# Antibody Fv variants against a Micrococcales excisionase

The target is an excisionase from Micrococcales, or possibly one domain of it. Its site spans helices and neighboring loops, mixing charged and hydrophobic side chains.

Target sequence: MPDTLTGRYVTQSTAAEYLNVTDRTIRNLIARGDLTGYRLGARAIRVDRAELDALLTPIPTAGDHR

Starting Fv: VH: EVQLVQSGAEVKKPGESLKISCKGSGYDFTRFRIGWVRQMPGKGLEWMGIITPAFSRTRYSPSFQGQVTISADKSITTAYLQWSSLKASDTAMYYCARHPFLIRGSGFLLWGQGTLVTVSS VL: DIVMTQTPLSSPVTLGQPASISCRSSQSLLFDNDKNLLSWLQQRPGQPPRLLIYEASNRASGVPDRFSGSGAGTDFTLKISRVEAEDVGVYYCMQTVQLPITFGGGTKVEIK

Nothing here is measured: structures are predicted, and each outcome comes from comparing computed interfaces. Binder residues carry H: (heavy) or L: (light) and are numbered sequentially along each chain; target residues have no prefix. The parent is the best design so far.

## H:F32Y and H:L102S

H:F32 in CDR-H1 has no lasting target contact, and H:L102 in CDR-H3 only grazes D34 and T57. Effect on affinity: none expected, so the parent stays.

H:Y32 remains unengaged, while H:S102 and H:I103 form backbone hydrogen bonds to R32. The pose shifts, costing the L:T96 bond to R32 and the H:F108 contact with H65, so gains and losses may cancel.

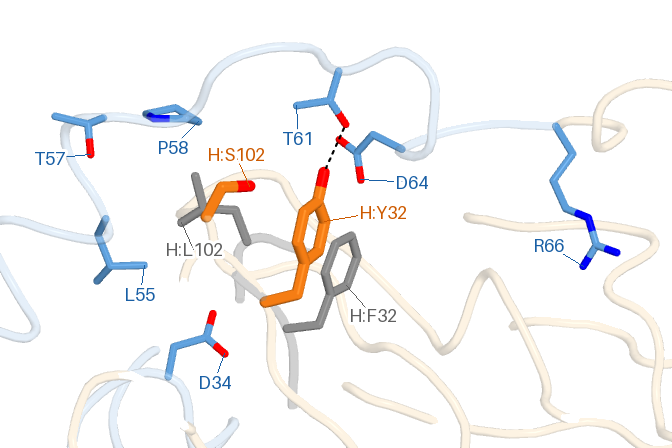
H:L102S and H:F32Y near D34, L55 and T57, with old side chains gray, new ones orange and target residues blue. Each close-up shows one of several predicted models, with close polar atoms joined by dashes; the text counts only contacts that most of the models share.

## H:R57K and L:L99R

H:R57 in CDR-H2 forms salt bridges with D48 and E51 and hydrogen-bonds to Y38. L:L99 in CDR-L3 lies against R32 and G33, its backbone bonded to that of A31. Following these swaps, the complex is predicted to be less stable.

The variant cannot be placed reliably, so its contacts are unknown. Lysine may not reproduce arginine's hydrogen bonds, and L:R99 may repel R32.

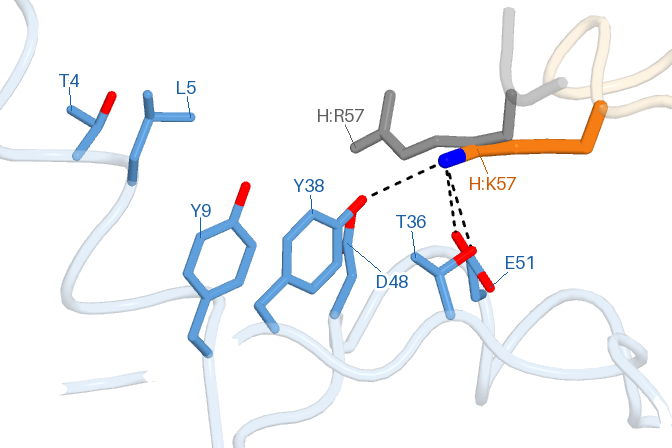
H:R57K with Y38, D48 and E51.

## H:F101Y and L:I101Y

H:F101 in CDR-H3 brushes D34 and L55, and L:I101 in CDR-L3 has no regular partner. When it comes to this pair, predicted binding gets far better, and the variant becomes the parent.

H:Y101 settles against D34 and L55. L:Y101 rests on R32 and hydrogen-bonds to its backbone, while L:F31 loses its R32 contact. Tyrosine's ring and hydroxyl plausibly suit this partly polar surface, though neither swap can take the credit alone.

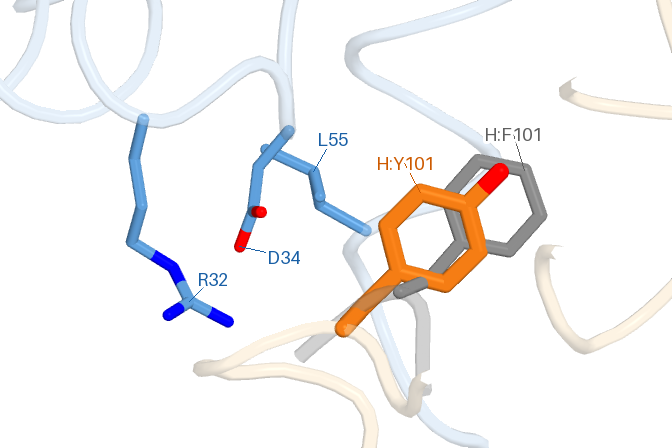
H:F101Y with R32, D34 and L55.

## L:F31P

L:F31 in CDR-L1 covers the helical residues N28 and L29. Against the target, the proline form is predicted to perform worse than the parent.

L:P31 reaches only N28; L:D32 also loses T25, and L:L37 loses R32. Proline probably alters the loop's shape as well as removing aromatic surface.

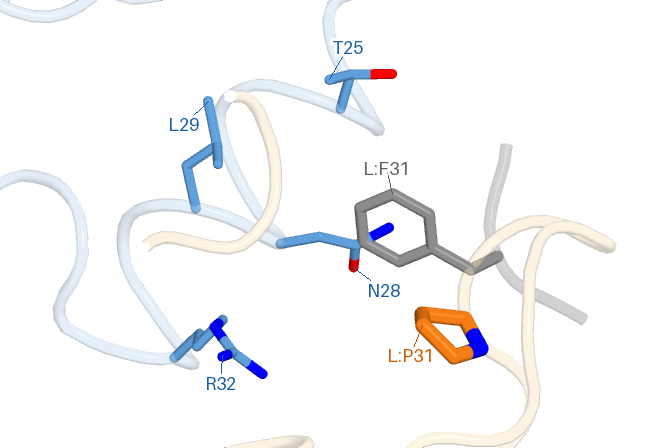
L:F31P with T25, N28, L29 and R32.

## H:L102Y

In the current parent, H:L102 sits against R32 and makes a backbone hydrogen bond to D34. Predicted effect on affinity: beneficial. The swap is carried forward.

H:Y102 keeps both interactions and adds L29, and L:F31 regains R32. The larger ring appears to span the gap between the target's leucine and arginine.

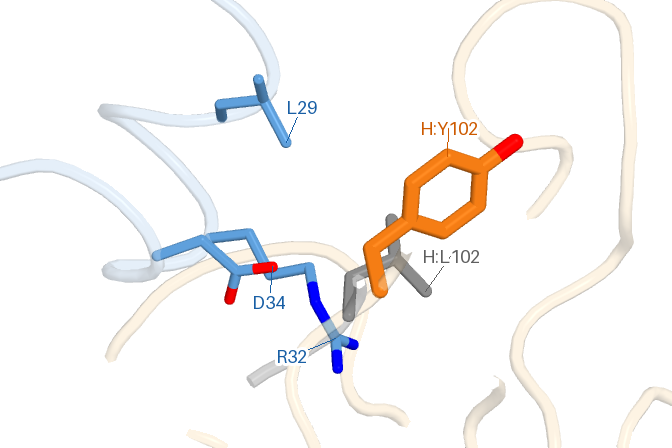
H:L102Y with L29, R32 and D34.

## H:Y102F, L:D32Y and L:N33E

H:Y102 engages L29, R32 and D34. In CDR-L1, L:D32 hydrogen-bonds to T25 and N28, while L:N33 has no stable contact. Following these swaps, the modelled complex is far less stable.

H:F102 loses L29, L:Y32 lies against V21 and T25 without the hydrogen bonds, and L:E33 finds no partner. Either loss could contribute.

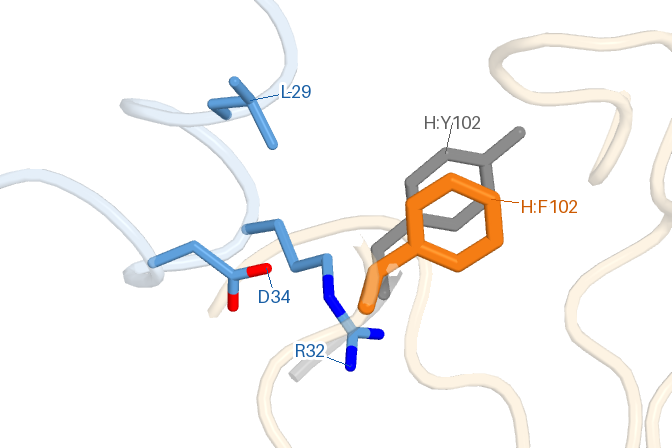
H:Y102F with L29, R32 and D34.

## H:Y101R and L:F31W

H:Y101 rests on D34 and L55, and L:F31 on N28, L29 and R32. When it comes to these swaps, predicted binding gets far worse.

L:W31 keeps the same partners, but H:R101 merely skims A54 and L55. H:R57 loses its packing against D48 and E51, and H:P100 its backbone bond to R32. Removing the heavy-chain ring seems the likelier cause, although tryptophan's bulk may matter too.

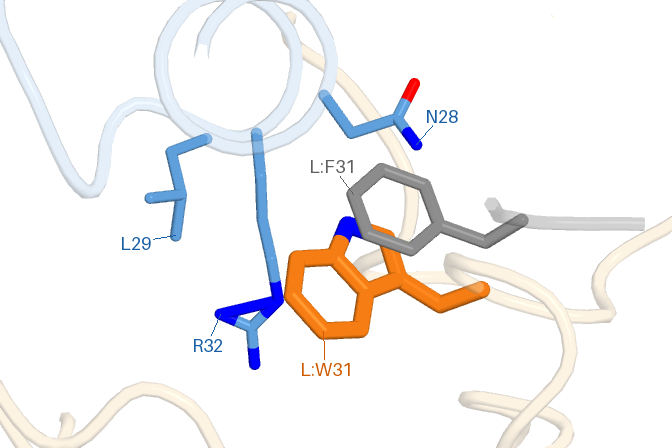
L:F31W with N28, L29 and R32.

## H:D28N, H:Y101F and H:Y102L

H:D28 in CDR-H1 lies near the similarly charged D64. H:Y101 contacts D34 and L55, and H:Y102 contacts L29, R32 and D34. Against the target, this form is expected to perform worse than the parent.

H:N28 grazes R66, and H:F101 retains the tyrosine's contacts. H:L102 gives up L29, and L:F31 loses R32. Undoing H:L102Y probably outweighs any relief of charge repulsion.

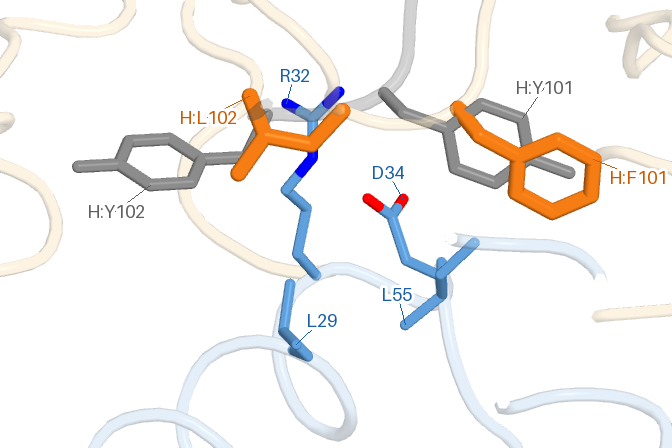
H:Y102L and H:Y101F with L29, R32, D34 and L55.

## H:R33S and H:R57Y

H:R33 in CDR-H1 forms a salt bridge with D34 but sits near the positive R32. H:R57 engages Y38, D48 and E51. Predicted effect on affinity: detrimental.

H:S33 drops out of contact, while H:Y57 meets T36, Y38 and E51 and hydrogen-bonds to D48. These neutral contacts apparently cannot replace the salt bridges.

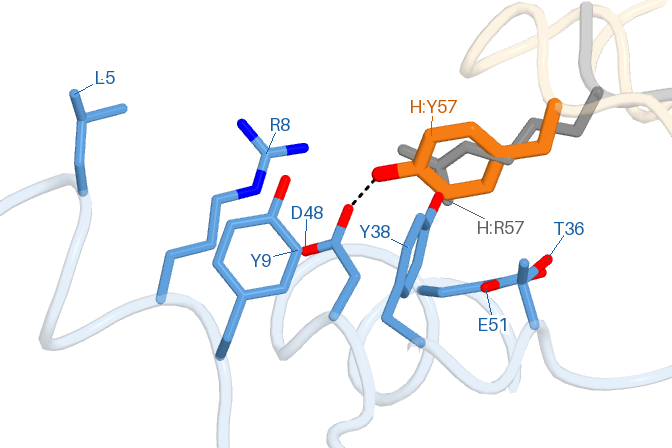
H:R57Y with T36, Y38, D48 and E51.

## H:Y102K and L:N33Y

H:Y102 spans L29 and R32 and bonds to D34; L:N33 is unengaged. Following these swaps, the complex is predicted to be far less stable.

L:Y33 reaches R24, but H:K102 only brushes D34 and L55, and H:R57 trades packing against D48 for T36. Losing the ring and bringing positive charge toward R32 are plausible causes.

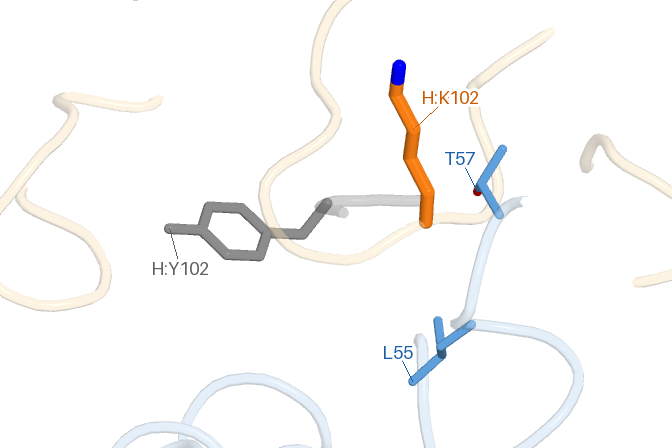
H:Y102K with L55 and T57, the old binder overlaid on the new pose.

## H:T30Q, H:R31M and H:R104H

In CDR-H1, H:T30 has no persistent contact, and H:R31 skims T57, P58 and D64. H:R104 in CDR-H3 hydrogen-bonds to T57. When it comes to this set, predicted binding stays about where it was, and the parent is kept.

H:Q30 remains free, H:M31 lies along T57, I59 and P60, H:H104 meets I59, and H:F108 gains H65. The added packing may just offset the lost hydrogen bond.

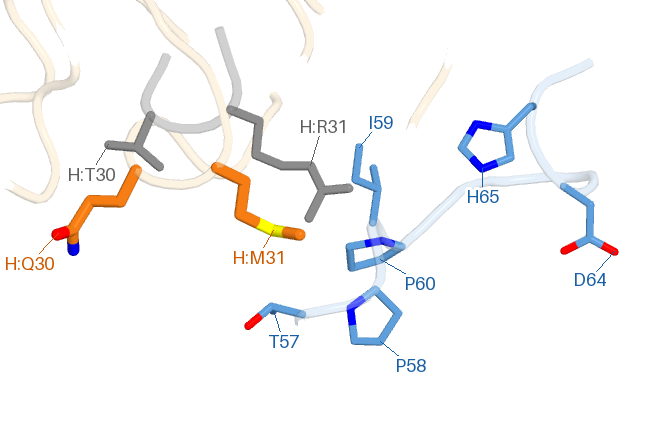
H:R31M and H:T30Q with T57, P58, I59, P60 and D64.

## H:R104Y

This swap alone replaces the arginine bonded to T57. Against the target, the tyrosine form is predicted to perform on a par with the parent, which stays.

H:Y104 leans on I59 and P60 instead, suggesting that this stretch accepts polar and nonpolar contact about equally.

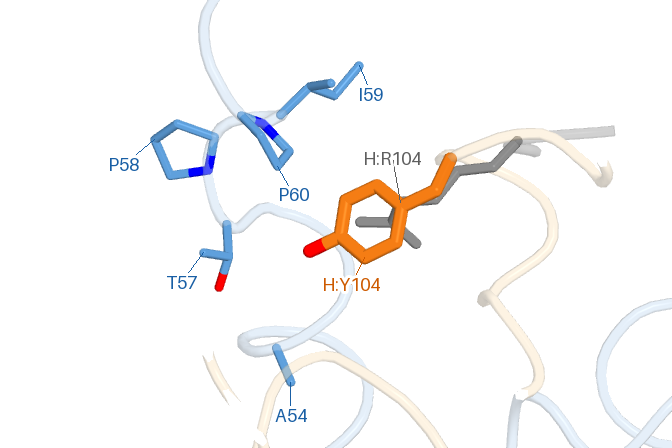
H:R104Y with T57, I59 and P60.

## H:R59T, H:Y102N and L:Y101E

H:R59 in CDR-H2 lightly touches I30, G33 and L35. H:Y102 contacts L29, R32 and D34, and L:Y101 holds R32. Predicted effect on affinity: strongly detrimental.

No dependable pose emerges, so new contacts cannot explain the result. Removing both rings from R32 likely costs more than a nearby glutamate could repay.

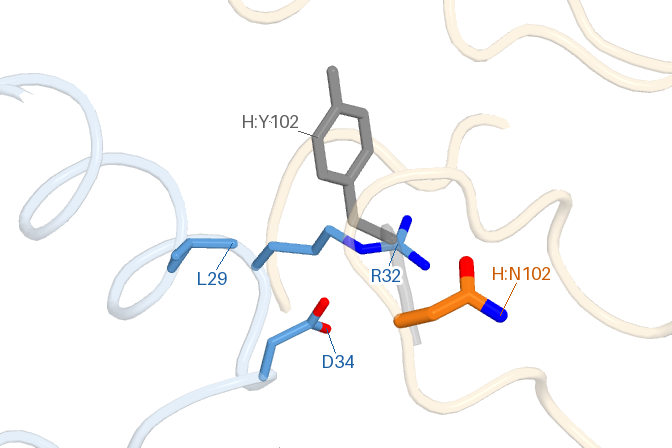
H:Y102N with L29, R32 and D34, the variant overlaid on the parent's pose.

## H:R57H and L:L37V

H:R57 pairs with D48 and E51 and bonds to Y38, while L:L37 in CDR-L1 flanks R32. Following these swaps, the modelled complex is less stable.

H:H57 hydrogen-bonds to T36, Y38 and E51 but makes no salt bridge, and the shorter L:V37 hardly reaches R32. Lost charge and reach seem to outweigh new contacts from H:R31 to the P58 backbone and from H:F108 to D64.

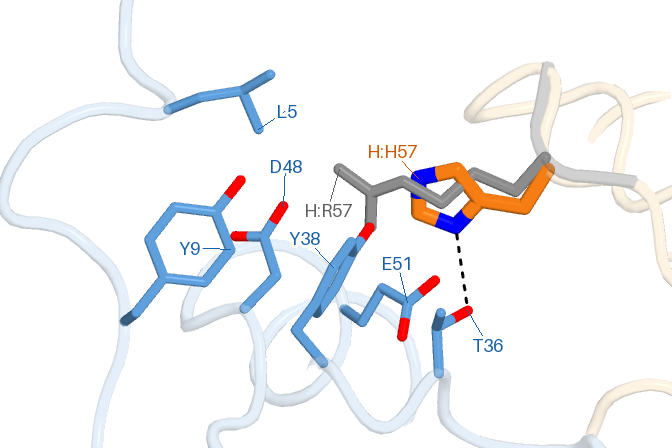
H:R57H with T36, Y38, D48 and E51.

## H:A54R, H:I103Y and L:T96D

H:A54 in CDR-H2 has no consistent contact, H:I103 in CDR-H3 rests on L55, and L:T96 in CDR-L3 hydrogen-bonds to R32. When it comes to these swaps, predicted binding gets better, and all are carried forward.

H:R54 meets the target's A54, and H:Y103 lies against L29. L:D96 keeps the backbone bond to R32 and forms a salt bridge with it. R32 also gains a hydrogen bond from H:H99 while losing the one from H:P100. Charge pairing and fuller cover of L29 are plausible gains, but no swap is tested alone.

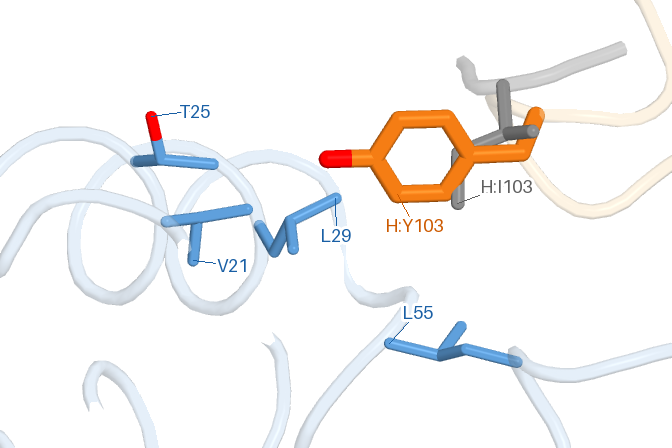
H:I103Y with V21, T25, L29 and L55.

## H:Y102L and H:Y103G

Both tyrosines touch L29, and H:Y102 also engages R32 and D34. Against the target, this form is predicted to perform far worse than the parent.

H:L102 moves onto D34 and L55, which H:G103 only grazes, and H:Y101 leaves them for the target's A54. R32 loses H:H99 but gains a backbone bond from H:G105. Without the rings, and with a flexible glycine, CDR-H3 appears to slip away from L29.

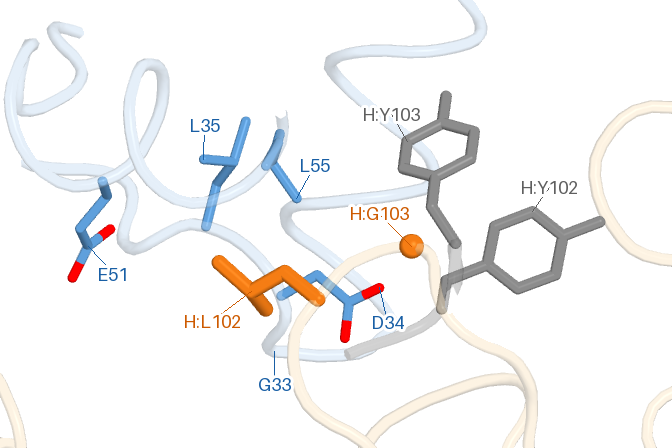
H:Y102L and H:Y103G with G33, D34 and L55, the old binder overlaid on the new pose.

## The resulting design

The best design combines H:A54R, H:F101Y, H:L102Y, H:I103Y, L:T96D and L:I101Y. It is predicted to bind far better than the starting Fv, with moderate confidence in the modelled interface.

Final Fv: VH: EVQLVQSGAEVKKPGESLKISCKGSGYDFTRFRIGWVRQMPGKGLEWMGIITPRFSRTRYSPSFQGQVTISADKSITTAYLQWSSLKASDTAMYYCARHPYYYRGSGFLLWGQGTLVTVSS VL: DIVMTQTPLSSPVTLGQPASISCRSSQSLLFDNDKNLLSWLQQRPGQPPRLLIYEASNRASGVPDRFSGSGAGTDFTLKISRVEAEDVGVYYCMQDVQLPYTFGGGTKVEIK

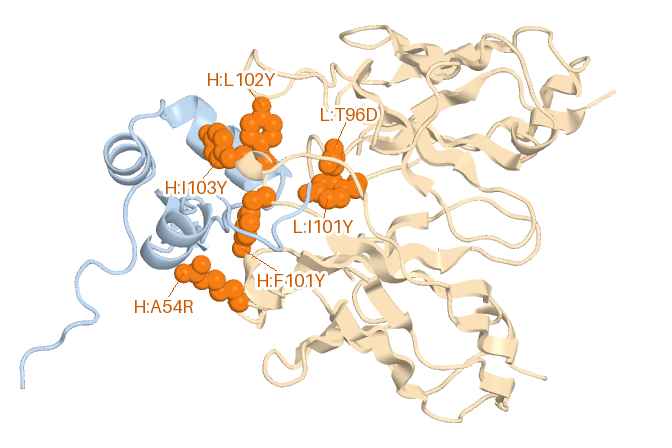
The whole final complex, with the target pale blue, the binder pale orange and side chains that differ from the start as orange spheres.

## What the target wants from a binder

The predictions favor surrounding R32 and L29 with aromatic side chains. Tyrosine at H:102 and phenylalanine at L:31 have support from single swaps. Tyrosines at L:101 and H:103, an aspartate at L:96 to pair with R32, and a ring at H:101 over D34 and L55 are supported only in combination.

Around that core, the predictions favor keeping arginines at H:33 and H:57 opposite D34 and E51, a hydrogen-bonding aspartate at L:32, and leucines at L:37 and L:99, again on evidence from combined swaps. H:30, H:31 and H:104 tolerate the changes tried.

They disfavor proline at L:31 and variants that strip rings from H:101 through H:103, give up the heavy-chain salt bridges, or put new positive charge at positions touching R32.